A leucine in a loop of the target, flanked by an isoleucine, prolines and threonines, lies within the site considered here. The target is a TonB C-terminal domain-containing protein from an unclassified Gemmatimonadota bacterium, and the binder is a three-helix miniprotein of 63 residues. All structures and effects described below come from computation, and none has been confirmed by experiment.

Target sequence: MPITAGETAVLTVNLLVATPAGPTVGPCDQFGPAYNTDNICFDTRPIPLTPTFIPVGADAPVTPRPAILLIKVSRDGRTLEAKVFVGSNVATFNDAAVDMAKNLRWNPAQKNGEAVEAWVQWQFPPVRQ

Starting binder: MSRKELMRELEKLMREYWKLIGDKNIPRDVAAMRKYMADMSNKEIKKYIKTYRLMLEYYKKNQ

Computed backbone of the complex, before any changes:
């Protein structure tokens, strides 16, 4: 599976799956107790249809680190909830990531060919204008 | 650029992005994106093209 900075969440999620209480954790369990209480499983993760990089000014003195969010995605491809999981070093960047996440459009998660509501972990890197 | 050319360019960039992030069903996501794009203005499509180019550059820089 390719690893990308904008999608290092896939490998980060794999590492975080190794953290929960069992030695093997399926996709339903990979997002932590507070946000995986719905126990919704998928075999195909949600895919964003709109950009997930946060614009920053070309002259911004600090380049924010990516923010990693936990996002609950509806069957209709809409964000139902978005929460910072691992924040950027720039607090306003985290706020911008949550705001973008709330307006994302998704191809929703699927289980056995049917759309399901699911949590996904997603990385939001900066992009300088 | 015509709307047709803009949509073709955006689709090209999004396919490339989806490959980089390990999308397992690119044809399904292309179909969904085409429906979503039908309601986008040309101004929005141009903005997405610029943004996806920068996103791809970010991943290719040290990937």

The leucine is the target's Leu49. In the starting model it meets Met14 and Trp18 of the binder's first helix and Ala32 of the second, while the third helix lies along the target's Pro51 and Phe53. Each mutant is made from the best design so far, called the template, and compared with it.

If Asp39→Glu is introduced into the binder, binding is predicted to improve. Neither side chain makes a lasting contact with the target from this position in the second helix, so contacts do not explain the gain. Glutamate keeps the charge, reaches farther and generally suits a helix better, which may contribute. Glu39 enters the template.

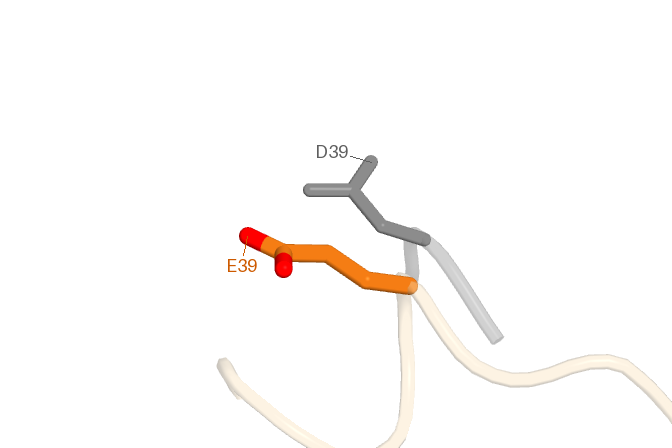
Asp39→Glu, with no target residue near enough to draw; close-ups show the old side chain in gray, the new one in orange and target residues in blue. Each close-up shows one of several predicted models, with close polar atoms joined by dashes; the text counts only contacts that most of the models share.

The Met14→Lys + Asp29→Asn mutant should bind much less tightly than the template. In the first helix, Met14 rests against the target's Leu49, whereas lysine hydrogen-bonds to that residue's backbone. In the second, Asn29 retains the aspartate's contact with target Ile47 and hydrogen bond to target Asn107. Either a new charge beside a hydrophobic residue or the loss of the acid could be costly, and the pair cannot separate them. Both changes are discarded.

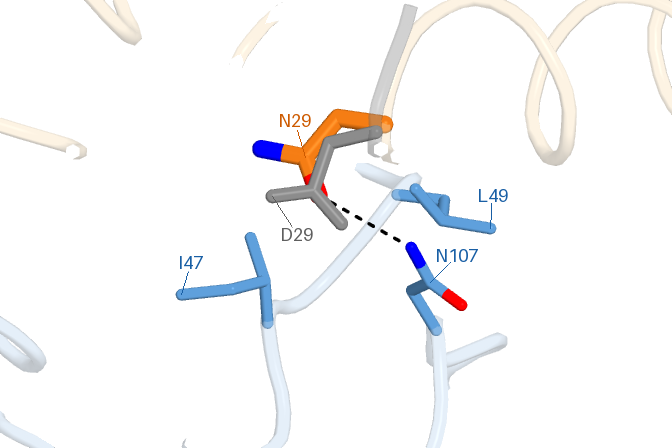
Asp29→Asn with the target's Ile47, Leu49 and Asn107.

Taken on its own, Arg28→Glu appears strongly to disfavor binding in the model. Arg28, in the second helix, lies along the target's Asn107 and Gln110 and hydrogen-bonds to Gln110 and the backbone of Pro108. Glutamate only grazes Asn107. It is shorter and cannot donate a hydrogen bond to a backbone carbonyl, which probably accounts for the loss.

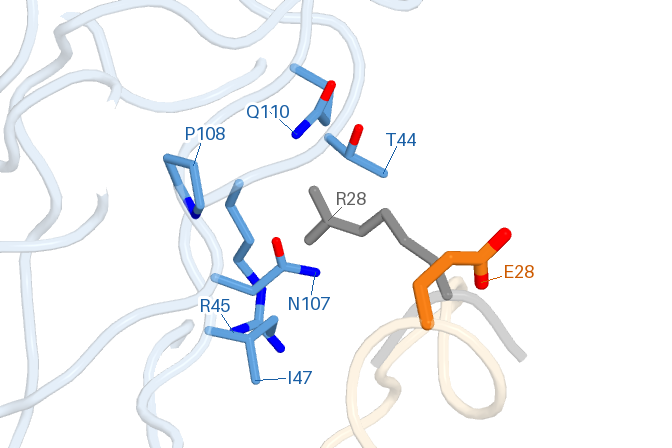
Arg28→Glu with target residues including Asn107, Pro108 and Gln110.

With Ala32→Arg, the binder is predicted to hold the target less firmly. Arginine keeps the alanine's contacts with the target's Leu49 and Asn107 and adds hydrogen bonds to Asn107 and the Trp106 backbone. However, the binder shifts, and its Arg28 loses the bond to target Pro108. The new bonds apparently do not repay the cost of fitting so long a charged side chain here. Ala32 stays.

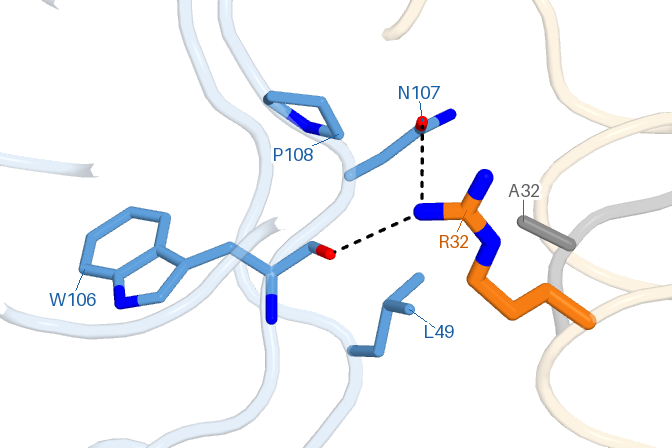
Ala32→Arg with the target's Leu49, Trp106, Asn107 and Pro108.

Following Arg28→Pro, the binder is expected to bind far more weakly. The model no longer settles on a reliable arrangement of the two proteins. Proline can supply none of the arginine's hydrogen bonds to the target loop, and it may also distort the second helix.

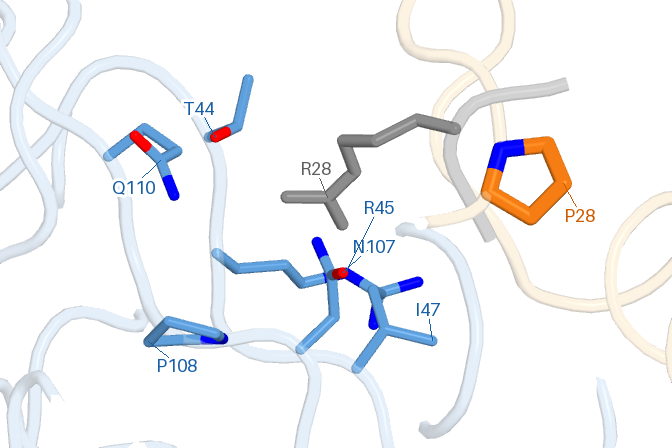
Arg28→Pro with target residues including Asn107, Pro108 and Gln110.

If Tyr58→Leu is introduced, predicted binding weakens sharply. Tyr58, in the third helix, lies against the target's Phe53 and Pro125, and with leucine the binder's placement becomes uncertain. A broad aromatic face suits these ring-shaped neighbors, and a shorter, branched side chain probably cannot cover them. The template keeps its tyrosine.

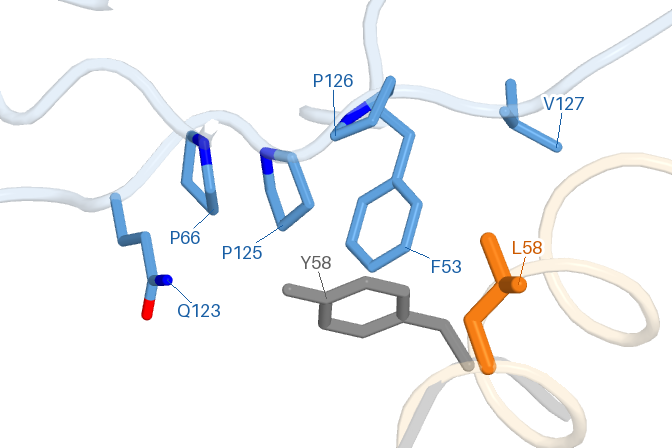
Tyr58→Leu, laid onto the template's pose, with target residues including Phe53, Pro125 and Val127.

The Asp23→Gly mutant should bind less tightly than the template. Asp23 sits in the loop after the first helix and touches the target's Ile47. Glycine gives up that contact, the binder moves, and its Met14 leaves target Leu49. A side chain here may help to steady the loop against the target.

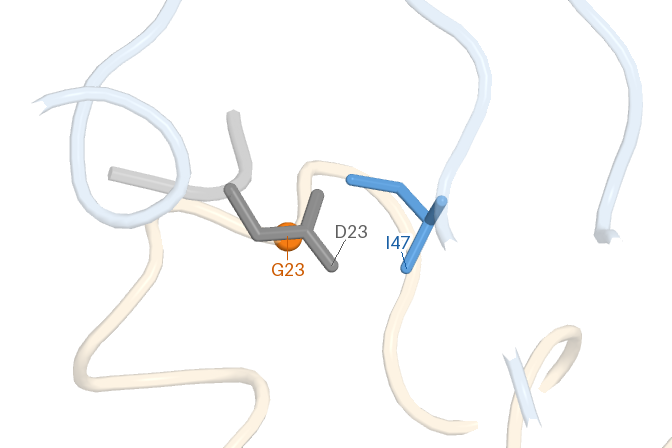
Asp23→Gly with the target's Ile47.

By itself, Asp23→Glu appears neutral for predicted binding. Glutamate preserves the contact with target Ile47 and forms a salt bridge with target Arg45, while the binder's Glu39 forms another with target Arg105. These bring no net benefit, perhaps because exposed ion pairs must compete with water. Binder Arg28 also trades its hydrogen bond to Gln110 for one to Asn107. Asp23 is retained.

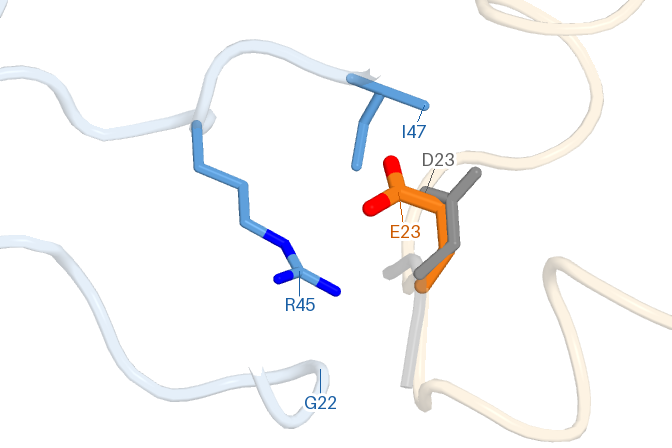
Asp23→Glu with the target's Gly22, Arg45 and Ile47.

With Ile21→Gln, the modelled hold on the target loosens. Both residues, late in the first helix, hydrogen-bond through the backbone to the target's Arg45, but only isoleucine rests against its Trp122. The likely cost is that hydrophobic contact, for which a polar amide is a poor substitute.

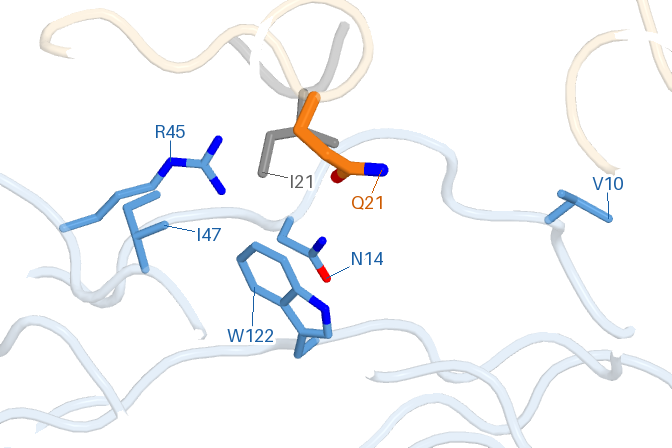
Ile21→Gln with target residues including Arg45, Ile47 and Trp122.

Following Thr51→Gly, the binder is predicted to bind more strongly. Threonine in the third helix presses on the target's Pro51, whereas glycine just brushes Pro51 and Phe53. The neighboring binder residue Tyr52 now meets target Thr50 and hydrogen-bonds to its backbone, and binder Tyr36 reaches Leu49, although Tyr58 and Tyr59 lose contact with target Phe53. Removing the side chain seems to let the helix settle more favorably against the loop. Gly51 joins the template.

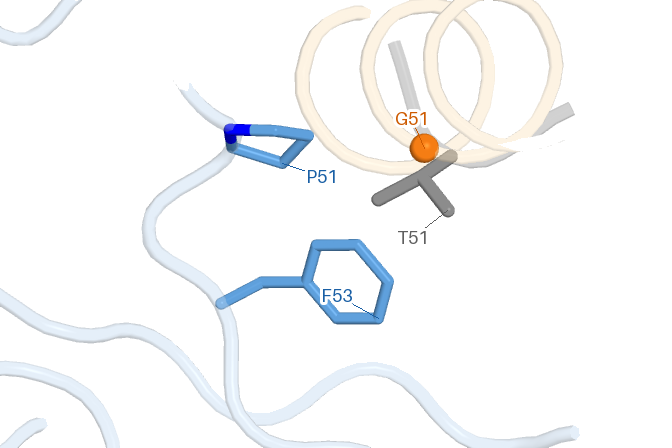
Thr51→Gly with the target's Pro51 and Phe53.

If Gly51→Asp is introduced, binding is expected to weaken greatly. The light touch of glycine gives way to a complex that cannot be modelled with confidence. Aspartate would restore bulk and put a charge beside the target's nonpolar Pro51 and Phe53, consistent with a position best left open.

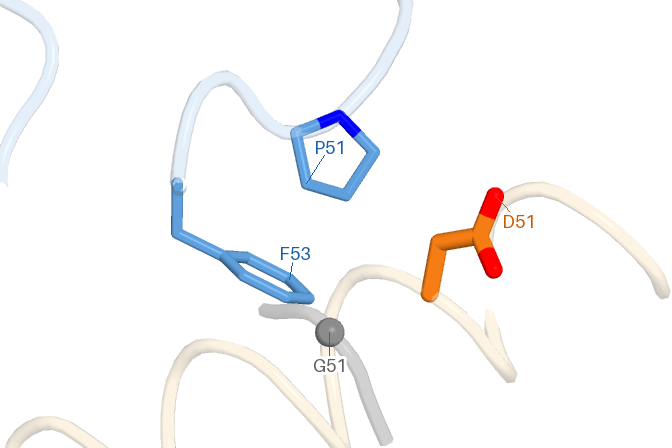
Gly51→Asp with the target's Pro51 and Phe53.

The Arg28→Leu mutant should bind far less tightly than the template. In the current template, Arg28 touches the target's Thr44, Asn107 and Gln110 and hydrogen-bonds to the backbones of Arg45 and Pro108. With leucine, no dependable binding mode emerges. Leucine is neither acidic nor a helix breaker, so what the replacements at this position most likely have in common is the lack of arginine's reach and hydrogen-bond donors.

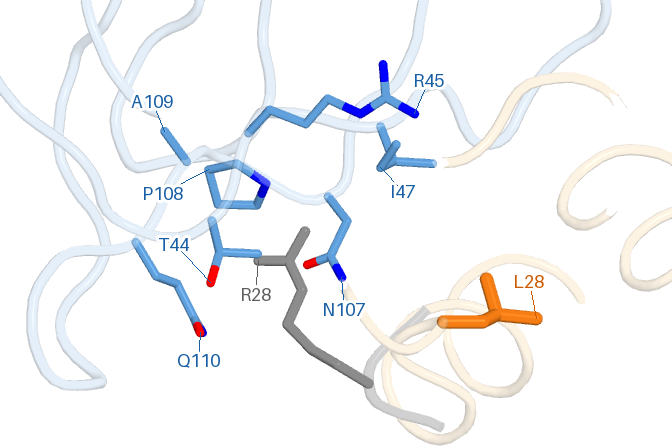
Arg28→Leu, laid onto the template's pose, with target residues including Thr44, Arg45, Asn107, Pro108 and Gln110.

Taken alone, Asp29→Leu appears highly unfavorable to predicted binding. Leucine touches the target's Ile47 and Asn107 but cannot make the aspartate's hydrogen bond to Asn107. Next door, binder Arg28 loses its contact with Asn107 and its bond to the Pro108 backbone. The adjacent charged residues may work as a unit, and Asp29 stays.

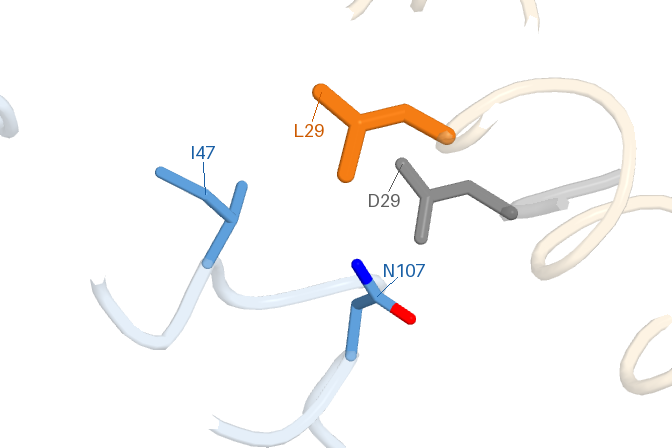
Asp29→Leu with the target's Ile47 and Asn107.

With Trp18→Phe + Ala32→Gln, the binder is computed to hold the target more firmly. In the template, Trp18 touches only target Ile47, but the smaller phenylalanine also meets Leu49. Gln32 keeps the alanine's contacts with Leu49 and Asn107. The binder shifts, bringing its Asp29 and Met33 against Leu49 and letting its Tyr36 hydrogen-bond to the target's Asp76 backbone, while its Ile21 and Arg28 lose their bonds to Arg45 and Pro108. Fuller enclosure of Leu49 may explain the gain, though neither change can be credited alone. Both enter the template.

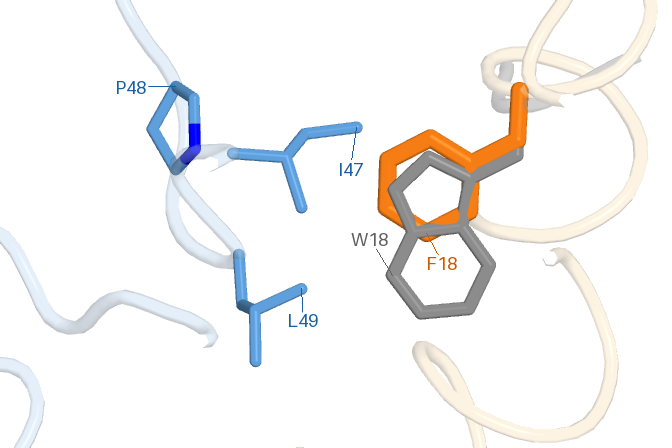
Trp18→Phe, with the old binder laid onto the new pose, beside the target's Ile47, Pro48 and Leu49.

Following Phe18→Tyr, the binder is predicted to bind much more weakly. The added hydroxyl hydrogen-bonds to the backbone of target Pro48, but the ring leaves Leu49. As the binder shifts, its Met14, Asp29 and Met33 leave Leu49 too. The bond seems to favor a position that undoes the enclosure. Trp18 makes a bond to the same backbone in the Ala32→Arg and Asp23→Gly mutants, both also predicted to be weaker.

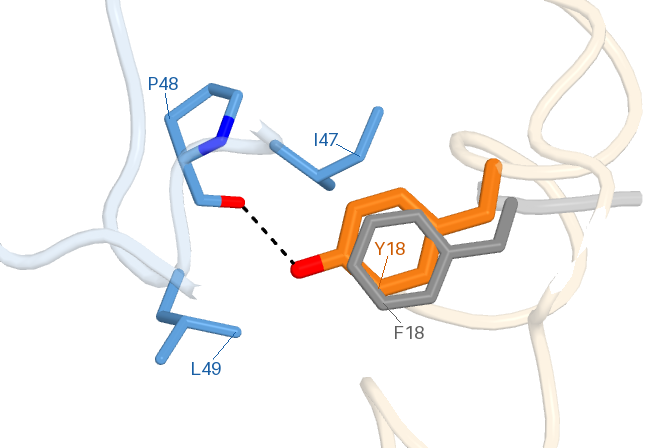
Phe18→Tyr with the target's Ile47, Pro48 and Leu49.

If Met55→Tyr is introduced, modelled binding falls steeply. Met55, in the third helix, fits against the target's Pro51, Thr52 and Phe53, and tyrosine loses Thr52. The binder moves, its Met14 and Tyr36 part from target Leu49, and new polar contacts with the target's Arg78, Asn103 and Arg105 do not compensate. A flexible side chain probably follows this surface better than a large, rigid ring.

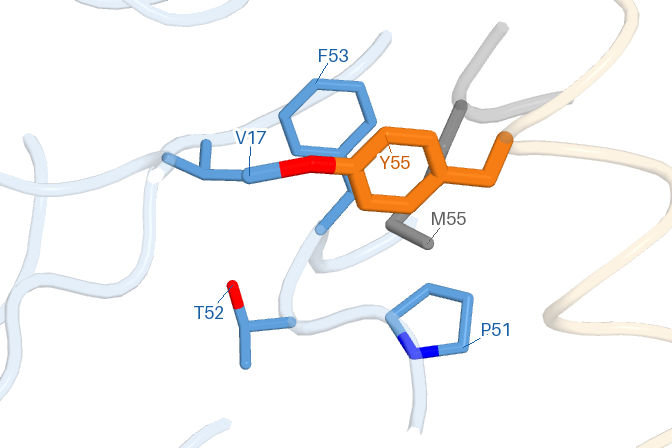
Met55→Tyr with the target's Val17, Pro51, Thr52 and Phe53.

The Tyr36→Phe mutant should bind more tightly than the template. Tyr36, in the second helix, touches the target's Leu49, Arg105 and Trp106 and hydrogen-bonds to the backbones of Asp76 and Trp106. Phenylalanine gives up those bonds and lies against Leu49, Gly77 and Arg105. In the shifted complex, binder Glu39 forms a salt bridge with target Arg78, and binder Leu54 reaches Val127. Without its hydroxyl, the ring may be free to find a better seat. Phe36 is carried forward.

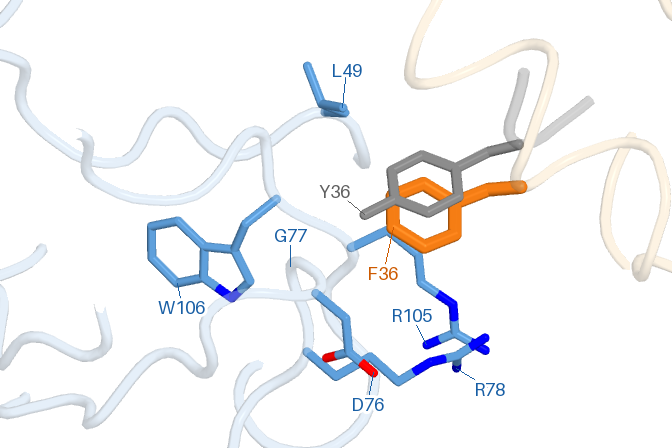
Tyr36→Phe with the target's Leu49, Asp76, Gly77, Arg78, Arg105 and Trp106.

On its own, Glu39→Ser appears to disfavor binding strongly in the prediction. Serine is too short to keep steady contact with the target, and the salt bridge to Arg78 disappears. The binder shifts, its Phe36 leaves target Leu49 and Gly77, and its Arg28 loses the bond to Gln110. Glutamate, preferred to both aspartate and serine, plausibly offers the necessary combination of length and charge. It remains in place.

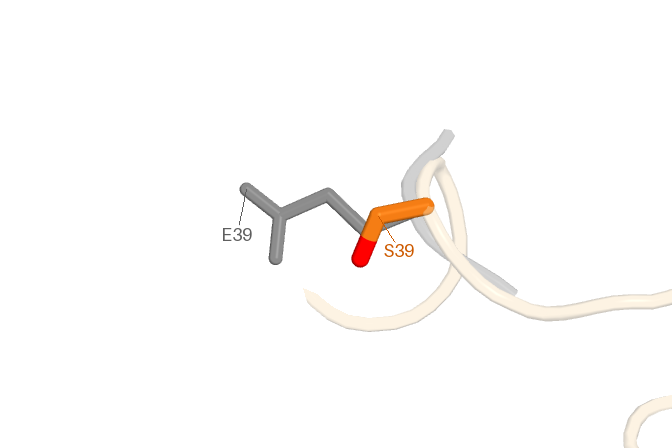
Glu39→Ser, with the old binder laid onto the new pose and no target residue near enough to draw.

The best design therefore carries Trp18→Phe + Ala32→Gln + Tyr36→Phe + Asp39→Glu + Thr51→Gly. It is predicted to bind far better than the starting binder, and its interface is modelled with confidence.

Final binder: MSRKELMRELEKLMREYFKLIGDKNIPRDVAQMRKFMAEMSNKEIKKYIKGYRLMLEYYKKNQ

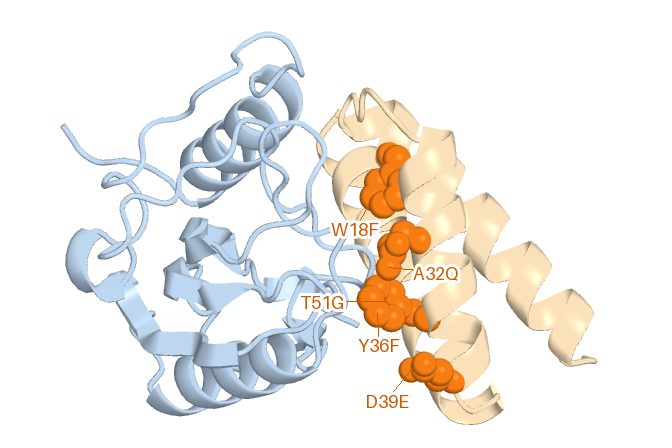
The final complex, with the target in pale blue, the binder in pale orange and side chains that differ from the start as orange spheres.

The predictions favor a binder that surrounds the target's Leu49, here with Phe18, Asp29, Gln32, Met33 and Phe36. At binder positions 18 and 36, phenylalanine is preferred to tyrosine. Around this center, the favored polar groups are specific: arginine at 28 for the target loop bearing Gln110, aspartate at 29 for target Asn107 and glutamate at 39 for target Arg78.

Along the target's Thr50, Pro51 and Phe53, the models favor no side chain at binder position 51, flexible methionine at 55 and an aromatic ring at 58, with binder Tyr48, Tyr52, Leu54 and Tyr59 completing the surface. In the earlier templates, they also favor a hydrophobic residue at binder position 21 and either acid over glycine at 23. The changes to avoid are replacing Arg28 or Asp29, placing a charge at 51, and putting arginine at 32 or tyrosine at 55. An extra hydrogen bond or salt bridge is no assurance of better predicted binding, least of all when it comes at the expense of the fit around the target's Leu49.